Engineer: The target is a DUF2917 domain-containing protein from Burkholderiales, possibly just one domain of it. The site takes in its N-terminal tail, the strands that follow and nearby loops.

Target sequence: MLQLPTPLVLQLSDGQLLRWTQAMAVTLRVIAGRVWVTRPGDPDDHFLDAGDQLKIDARSRALIGAEGEARVAVDAA

Starting minibinder, 77 residues: SDEYDAAEAVASELLSQSKSPVNQESLKRILKFLKENRDEIESLSKEIVEFDGEKMSAKDAIYKIVGQQLDIIAQAQ

Computed backbone of the complex, before any changes:
Amino acid sequence: MLQLPTPLVLQLSDGQLLRWTQAMAVTLRVIAGRVWVTRPGDPDDHFLDAGDQLKIDARSRALIGAEGEARVAVDAA
Amino acid sequence: SDEYDAAEAVASELLSQSKSPVNQESLKRILKFLKENRDEIESLSKEIVEFDGEKMSAKDAIYKIVGQQLDIIAQAQ
């Protein structure tokens, strides 16, 4: 059986930004450090610490930023 | 296939540029997935799936997913 290489684990540096324009929904999990997430049309900023997660919808154009060094995992939703 | 060659080339280039052991590991997992499953992925050219509201071969969907993973890693570098 074919197994996709998930979760995708990333290291982010302080101030690094990811723009989510991808065609699939995912779950963002914070393994270490702290990130924030904003989305167009969402008045709330989401602050995530280690152990937190947030679903990011397909084509949401979310912006994900790290406060200091952070490590995150991206799983299929 | 042309899709395999493109994905392998992008992943290899990102790996050579990466300074993060975390990102390097993720790129190595993607390269391993591509190499170990090349024949199985290519065999899925006639199986039709729906990805992001569009019908395409399962082969094409897999390379789209891999391409999206590589894009996110590139932004994290």
């Amino acid at each position: 059986m074919l197994q996709l290489p998930t979760p995708l684990v990333l290291q982010l540096s302080d101030g690094q930004l990811l723009r989510w324009t991808q065609a699939m929904a995912v779950t963002l999990r914070v393994i270490a450090g702290r990130v924030w997430v904003t989305r167009p049309g969402d008045p709330d900023d989401h602050f995530l610490d280690a152990g937190d997660q947030l679903k990011i919808d397909a084509r949401s154009r979310a912006l994900i930023g790290a406060e200091g060094e952070a490590r995150v995992a991206v799983d299929a939703a | 296939s042309d899709e395999y060659d493109a994905a392998e080339a992008v992943a290899s280039e990102l790996l050579s540029q990466s300074k993060s052991p975390v990102n390097q590991e993720s790129l190595k997992r993607i390269l391993k997935f591509l190499k170990e499953n090349r024949d199985e992925i290519e065999s899925l050219s006639k199986e039709i799936v729906e990805f992001d509201g569009e019908k395409m071969s399962a082969k094409d969907a897999i390379y789209k997913i891999v391409g999206q993973q590589l894009d996110i890693i590139a932004q994290a570098q």

Analyst: Every structure and binding effect here is computed rather than measured. Each variant is built on the reference, the best design so far, and compared with it.

Engineer: Binder V22, in helix 2, rests against target V9, L10, Q11 and R71. Does V22L cost us anything in binding?

Analyst: Yes, the predicted loss is large. No reliable bound arrangement emerges, perhaps because leucine's shape fits this strand surface poorly.

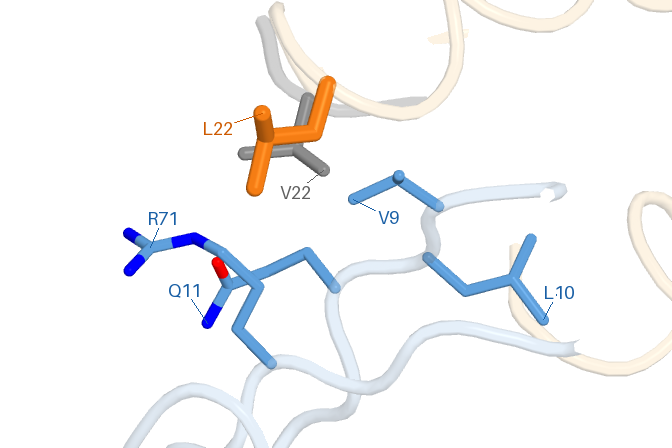
V22L beside target V9, L10, Q11 and R71, with the old side chain gray, the new one orange and target residues blue. Only one of the repeated predictions is pictured each time, with dashes for its possible hydrogen bonds; the text counts only contacts that most of the models share.

Engineer: Binder N23 hydrogen-bonds to the backbone of target Q11. Is this binder improved by N23V?

Analyst: It appears not; predicted binding worsens sharply. The binder's placement becomes uncertain, plausibly because valine's side chain cannot make that bond.

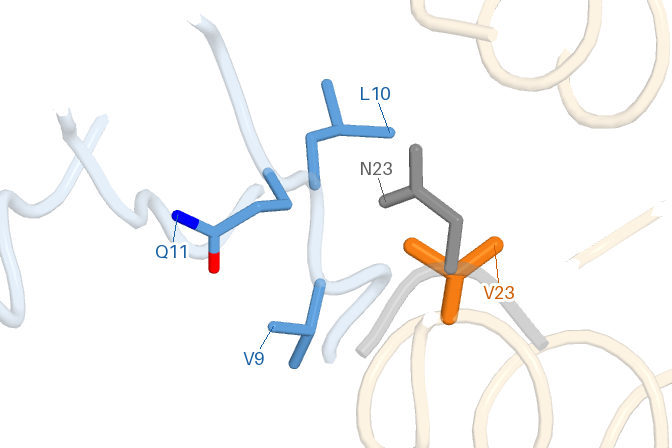
N23V beside target V9, L10 and Q11.

Engineer: Binder D52 touches target A23 and forms a salt bridge with R59; binder Q69 bonds to target P5's backbone and touches L8. With V22's strand contact changed too, how would you characterise the impact of V22Y+D52W+Q69L?

Analyst: The modelled bound state is destabilised. Y22 hydrogen-bonds to target R71 but leaves L10, W52 contacts target R59 without the salt bridge, and L69 lies against target P5 and L8. No single substitution can be blamed.

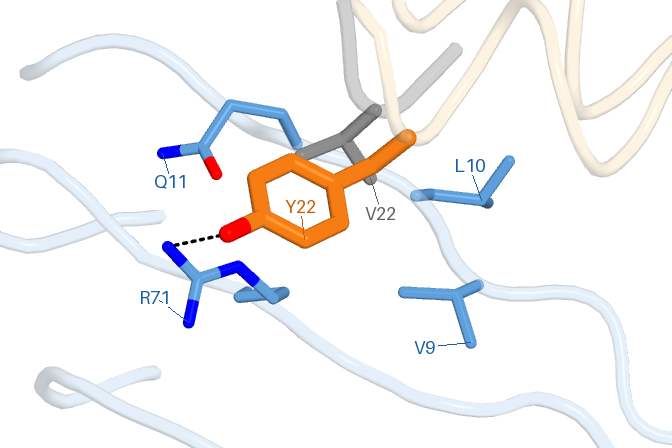
V22Y beside target V9, L10, Q11 and R71.

Engineer: Binder F33 covers target L2 through P5, and binder Q77's backbone bonds to target Q16. Would V22I+F33R+Q77E hurt how this binder sticks?

Analyst: Yes, it's predicted to hurt. I22 and E77 preserve their contacts, but R33 reaches only target P5, and binder R29 loses its bonds to the tail. Losing the aromatic cover may matter, though it isn't isolated.

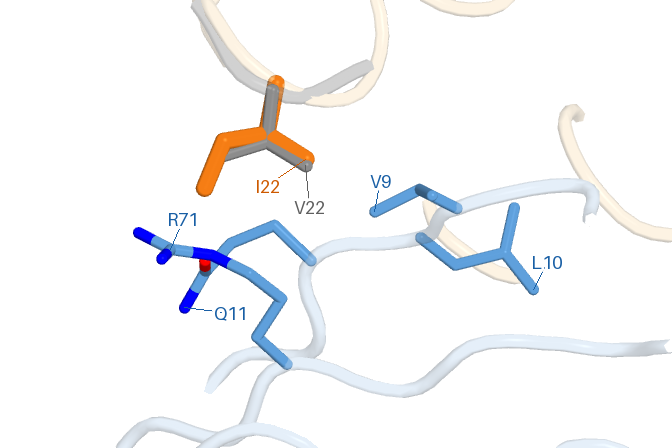
V22I beside target V9, L10, Q11 and R71.

Engineer: Identify the impact of Q77H alone, at that same contact with target Q16.

Analyst: Predicted binding strength decreases. The backbone bond survives, so the contacts don't explain it.

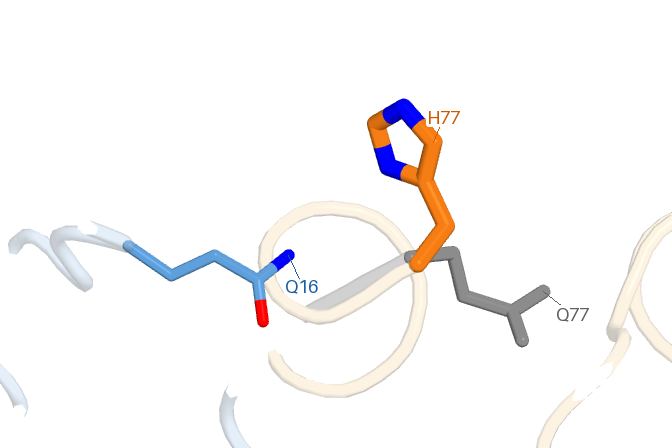
Q77H beside target Q16.

Engineer: Binder I72, in helix 3, sits against target L8, L10, W20 and Q22. Does I72M cost us anything?

Analyst: No, it gains predicted binding and becomes the reference. M72 exchanges target Q22 for L18, suggesting that a flexible, unbranched chain fits this hydrophobic patch better. The gain comes despite lost hydrogen bonds from binder D71 and Q77.

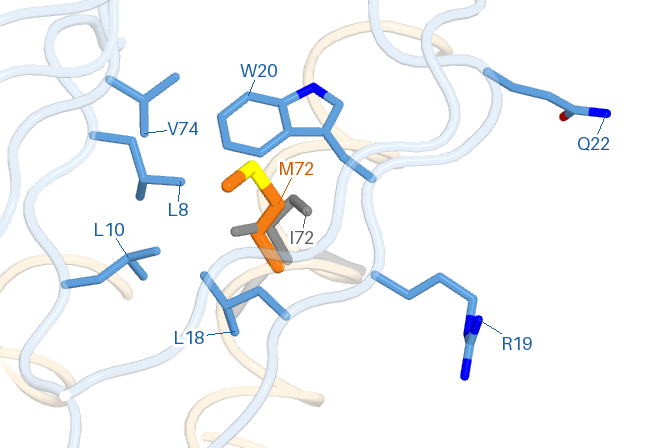
I72M beside target L8, L10, L18, R19, W20, Q22 and V74.

Engineer: Binder L44 grazes target L2, while D52 pairs with target R59 and M72 occupies that patch. Is the binder improved by L44D+D52Y+M72Y?

Analyst: It appears not; computed binding worsens. D44 has no lasting contact, and Y52 shifts to target M24 and A76. Y72 hydrogen-bonds to target Q22 but abandons L10 and L18. Lost packing or the missing salt bridge could contribute.

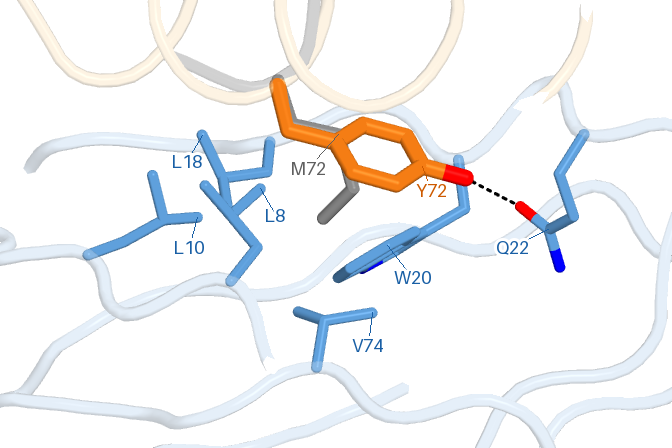
M72Y beside target L8, L10, L18, W20, Q22 and V74.

Engineer: Binder F51 touches target M24; binder Q75 lies along target L18 and R19, bonding to the latter's backbone. With V22's strand contact also changed, how does V22A+F51G+Q75D affect the bound state?

Analyst: It is predicted to be greatly destabilised, with no dependable docking. Shortening three interface side chains together probably removes too much contact.

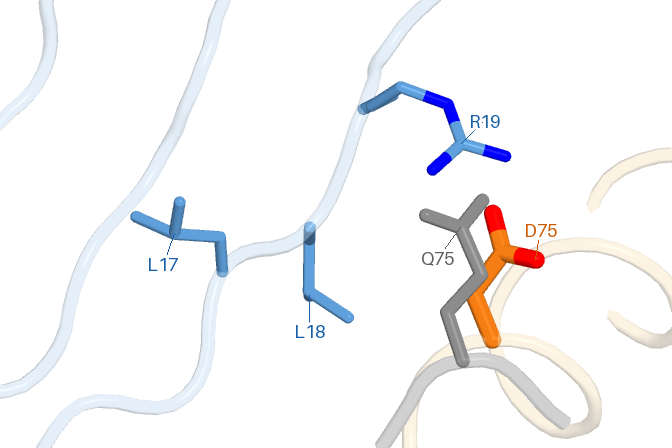
Q75D beside target L17, L18 and R19.

Engineer: Binder A9 has no regular partner, Q68 touches target Q22, and binder I73 meets target L8 and L10. Would A9S+Q68F+I73V hurt?

Analyst: No, it's predicted to help, and all three enter the reference. F68 spreads across target Q22, A23 and M24, V73 keeps both leucine contacts, and S9 stays off the interface. The ring's broader coverage is a plausible cause, but these effects aren't separated.

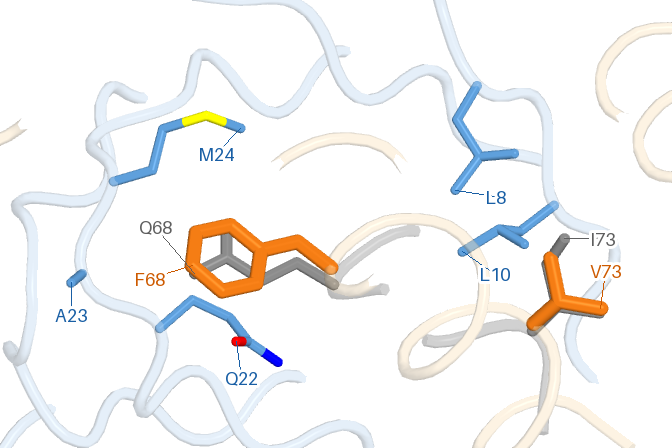
Q68F+I73V beside target L8, L10, Q22, A23 and M24.

Engineer: Binder R29 bonds to target P7's backbone, E40 touches target L2, and V22 still sits on the strands. Identify the impact of V22A+R29I+E40L.

Analyst: Predicted binding strength falls steeply. A22 only skims the strands, I29 meets target P5 without the backbone bond, and L40 retains target L2. Thinner packing and the lost bond may both count.

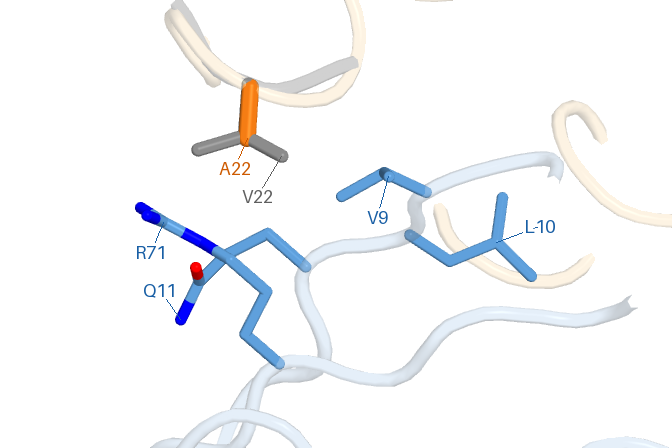
V22A beside target V9, L10, Q11 and R71.

Engineer: Binder Q75 touches target L18 and bonds to R19's backbone. Does Q75E cost us anything?

Analyst: Yes, predicted binding drops. E75 keeps the bond but loses target L18; a charge may be less welcome than an amide beside that leucine.

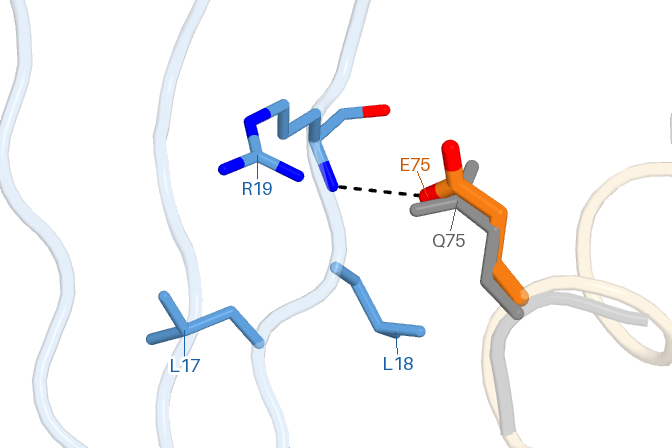
Q75E beside target L17, L18 and R19.

Engineer: Binder F51, on a strand, leans on target M24. Is the binder improved by F51I?

Analyst: It appears not; modelled binding worsens. I51 makes no sustained contact, and neighbouring D52 loses its salt bridge to target R59. Isoleucine probably lacks the ring's reach.

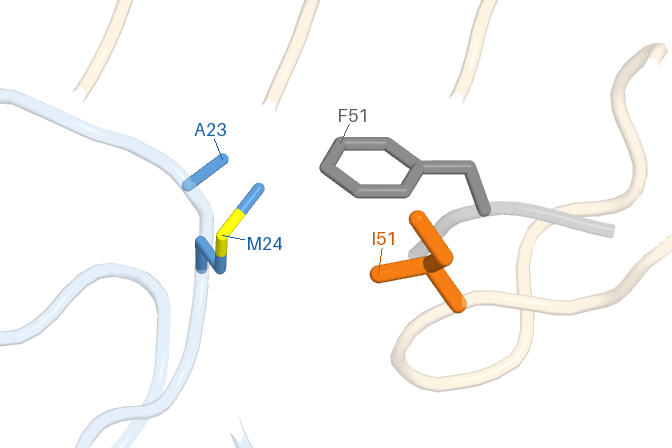
F51I beside target A23 and M24.

Engineer: Binder I41, in helix 2, contacts target L2. How would you characterise the impact of I41M?

Analyst: The computed bound state is destabilised. M41 only brushes that leucine, so a branched side chain may support the tail better.

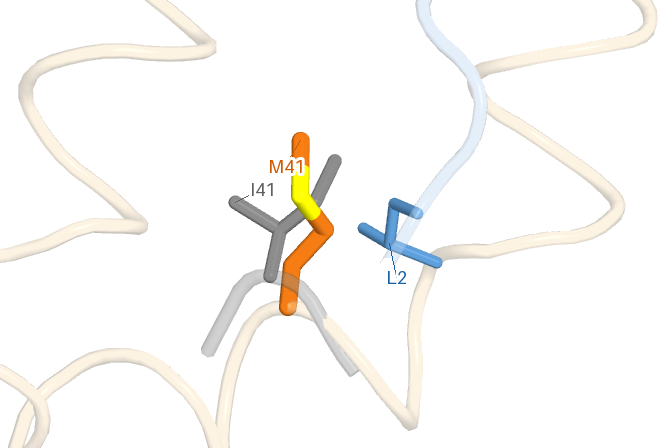
I41M beside target L2.

Engineer: Back at binder Q75, against target L18 and R19's backbone, would Q75N hurt?

Analyst: Yes, it's predicted to hurt badly. N75 makes only glancing contact with target Q16 through R19. One carbon shorter, its amide seemingly cannot reach the backbone.

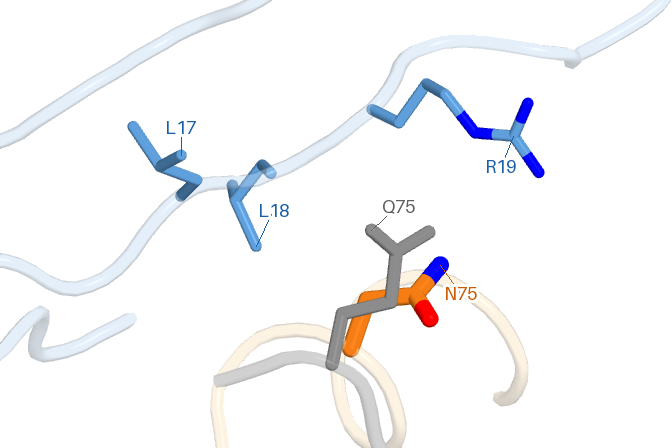
Q75N beside target L17, L18 and R19.

Engineer: Binder Q69 bonds to target P5's backbone and touches L8. Identify the impact of Q69M.

Analyst: Predicted binding strength increases, making this the reference. M69 nestles against target P5, T6 and L8, and that packing apparently outweighs the lost bond. Leucine also packed here earlier, but its companion substitutions obscure its effect.

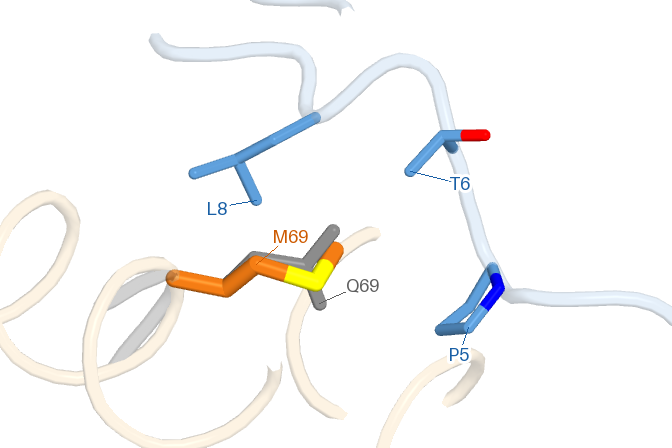
Q69M beside target P5, T6 and L8.

Engineer: Binder V10, in helix 1, has no persistent target contact. Does V10A cost us anything?

Analyst: No real cost; predicted binding holds, presumably because A10 is also off the interface. The reference keeps valine.

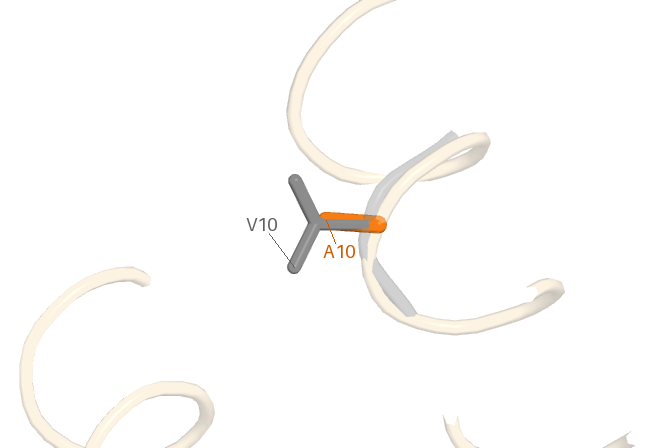
V10A, with no target residue near enough to draw.

Engineer: Binder D52, in a loop, touches target A23 and pairs with R59. Is the binder improved by D52E?

Analyst: It appears not; predicted binding hardly changes, and the reference stays. E52 instead touches target M24 and bonds to A25's backbone, which may offset the lost salt bridge.

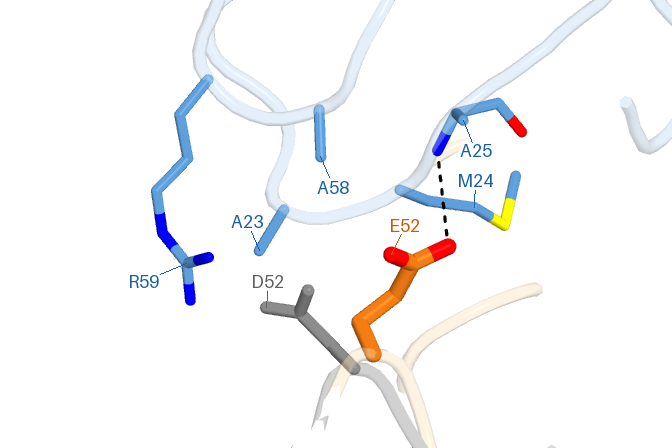
D52E beside target A23, M24, A25, A58 and R59.

Engineer: Binder N23 bonds to target Q11's backbone, I41 now just grazes target L2, and Q75 holds target L18 and R19. How does N23Q+I41V+Q75M affect the bound state?

Analyst: It is strongly destabilised in the prediction. Q23 keeps the bond and V41 contacts target L2, but M75 loses its bond to target R19, and binder M72 slips off target L10 and L18. Earlier results cast suspicion on position 75, though this variant doesn't isolate it.

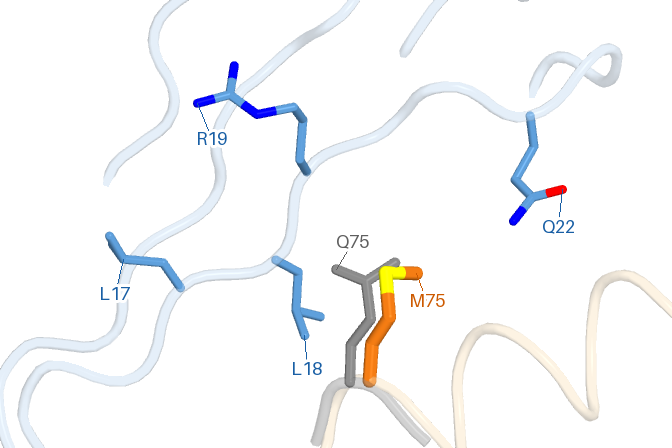
Q75M beside target L17, L18, R19 and Q22.

Engineer: Which design is best overall?

Analyst: The one carrying A9S+Q68F+Q69M+I72M+I73V. Its predicted binding is far better than the start's, and its interface is confidently modelled.

Final sequence: SDEYDAAESVASELLSQSKSPVNQESLKRILKFLKENRDEIESLSKEIVEFDGEKMSAKDAIYKIVGFMLDMVAQAQ

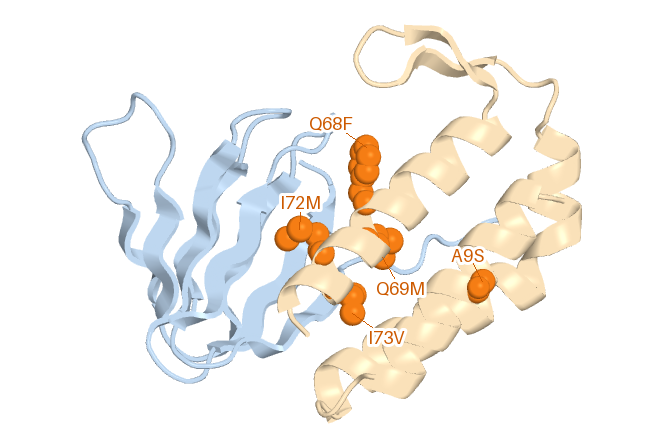
The final complex, with the target pale blue, the binder pale orange and side chains that differ from the start as orange spheres.

Engineer: What does this target want from a binder?

Analyst: The predictions favor hydrophobic packing bordered by hydrogen bonds to the target's backbone. On binder helix 3, that means methionine at 69 against target P5, T6 and L8, and at 72 against target L8, L10, L18 and W20. Binder F68 and V73 fit alongside, though their separate merits are unknown. Position 75 favors glutamine, neutral and long enough to reach target R19's backbone.

On helix 2, they favor compact valine at 22 and a hydrogen-bonding amide at 23, with binder S26 and R29 also bonding to target backbone, and binder F33 and I41 kept by the tail. Position 51 favors an aromatic ring against target M24, while 52 accepts either acidic residue.

They argue against resizing 22, removing the amide at 23, shortening or charging 75, and treating hydrophobic residues as interchangeable: methionine is predicted to help at 69 and 72 but to hurt at 41.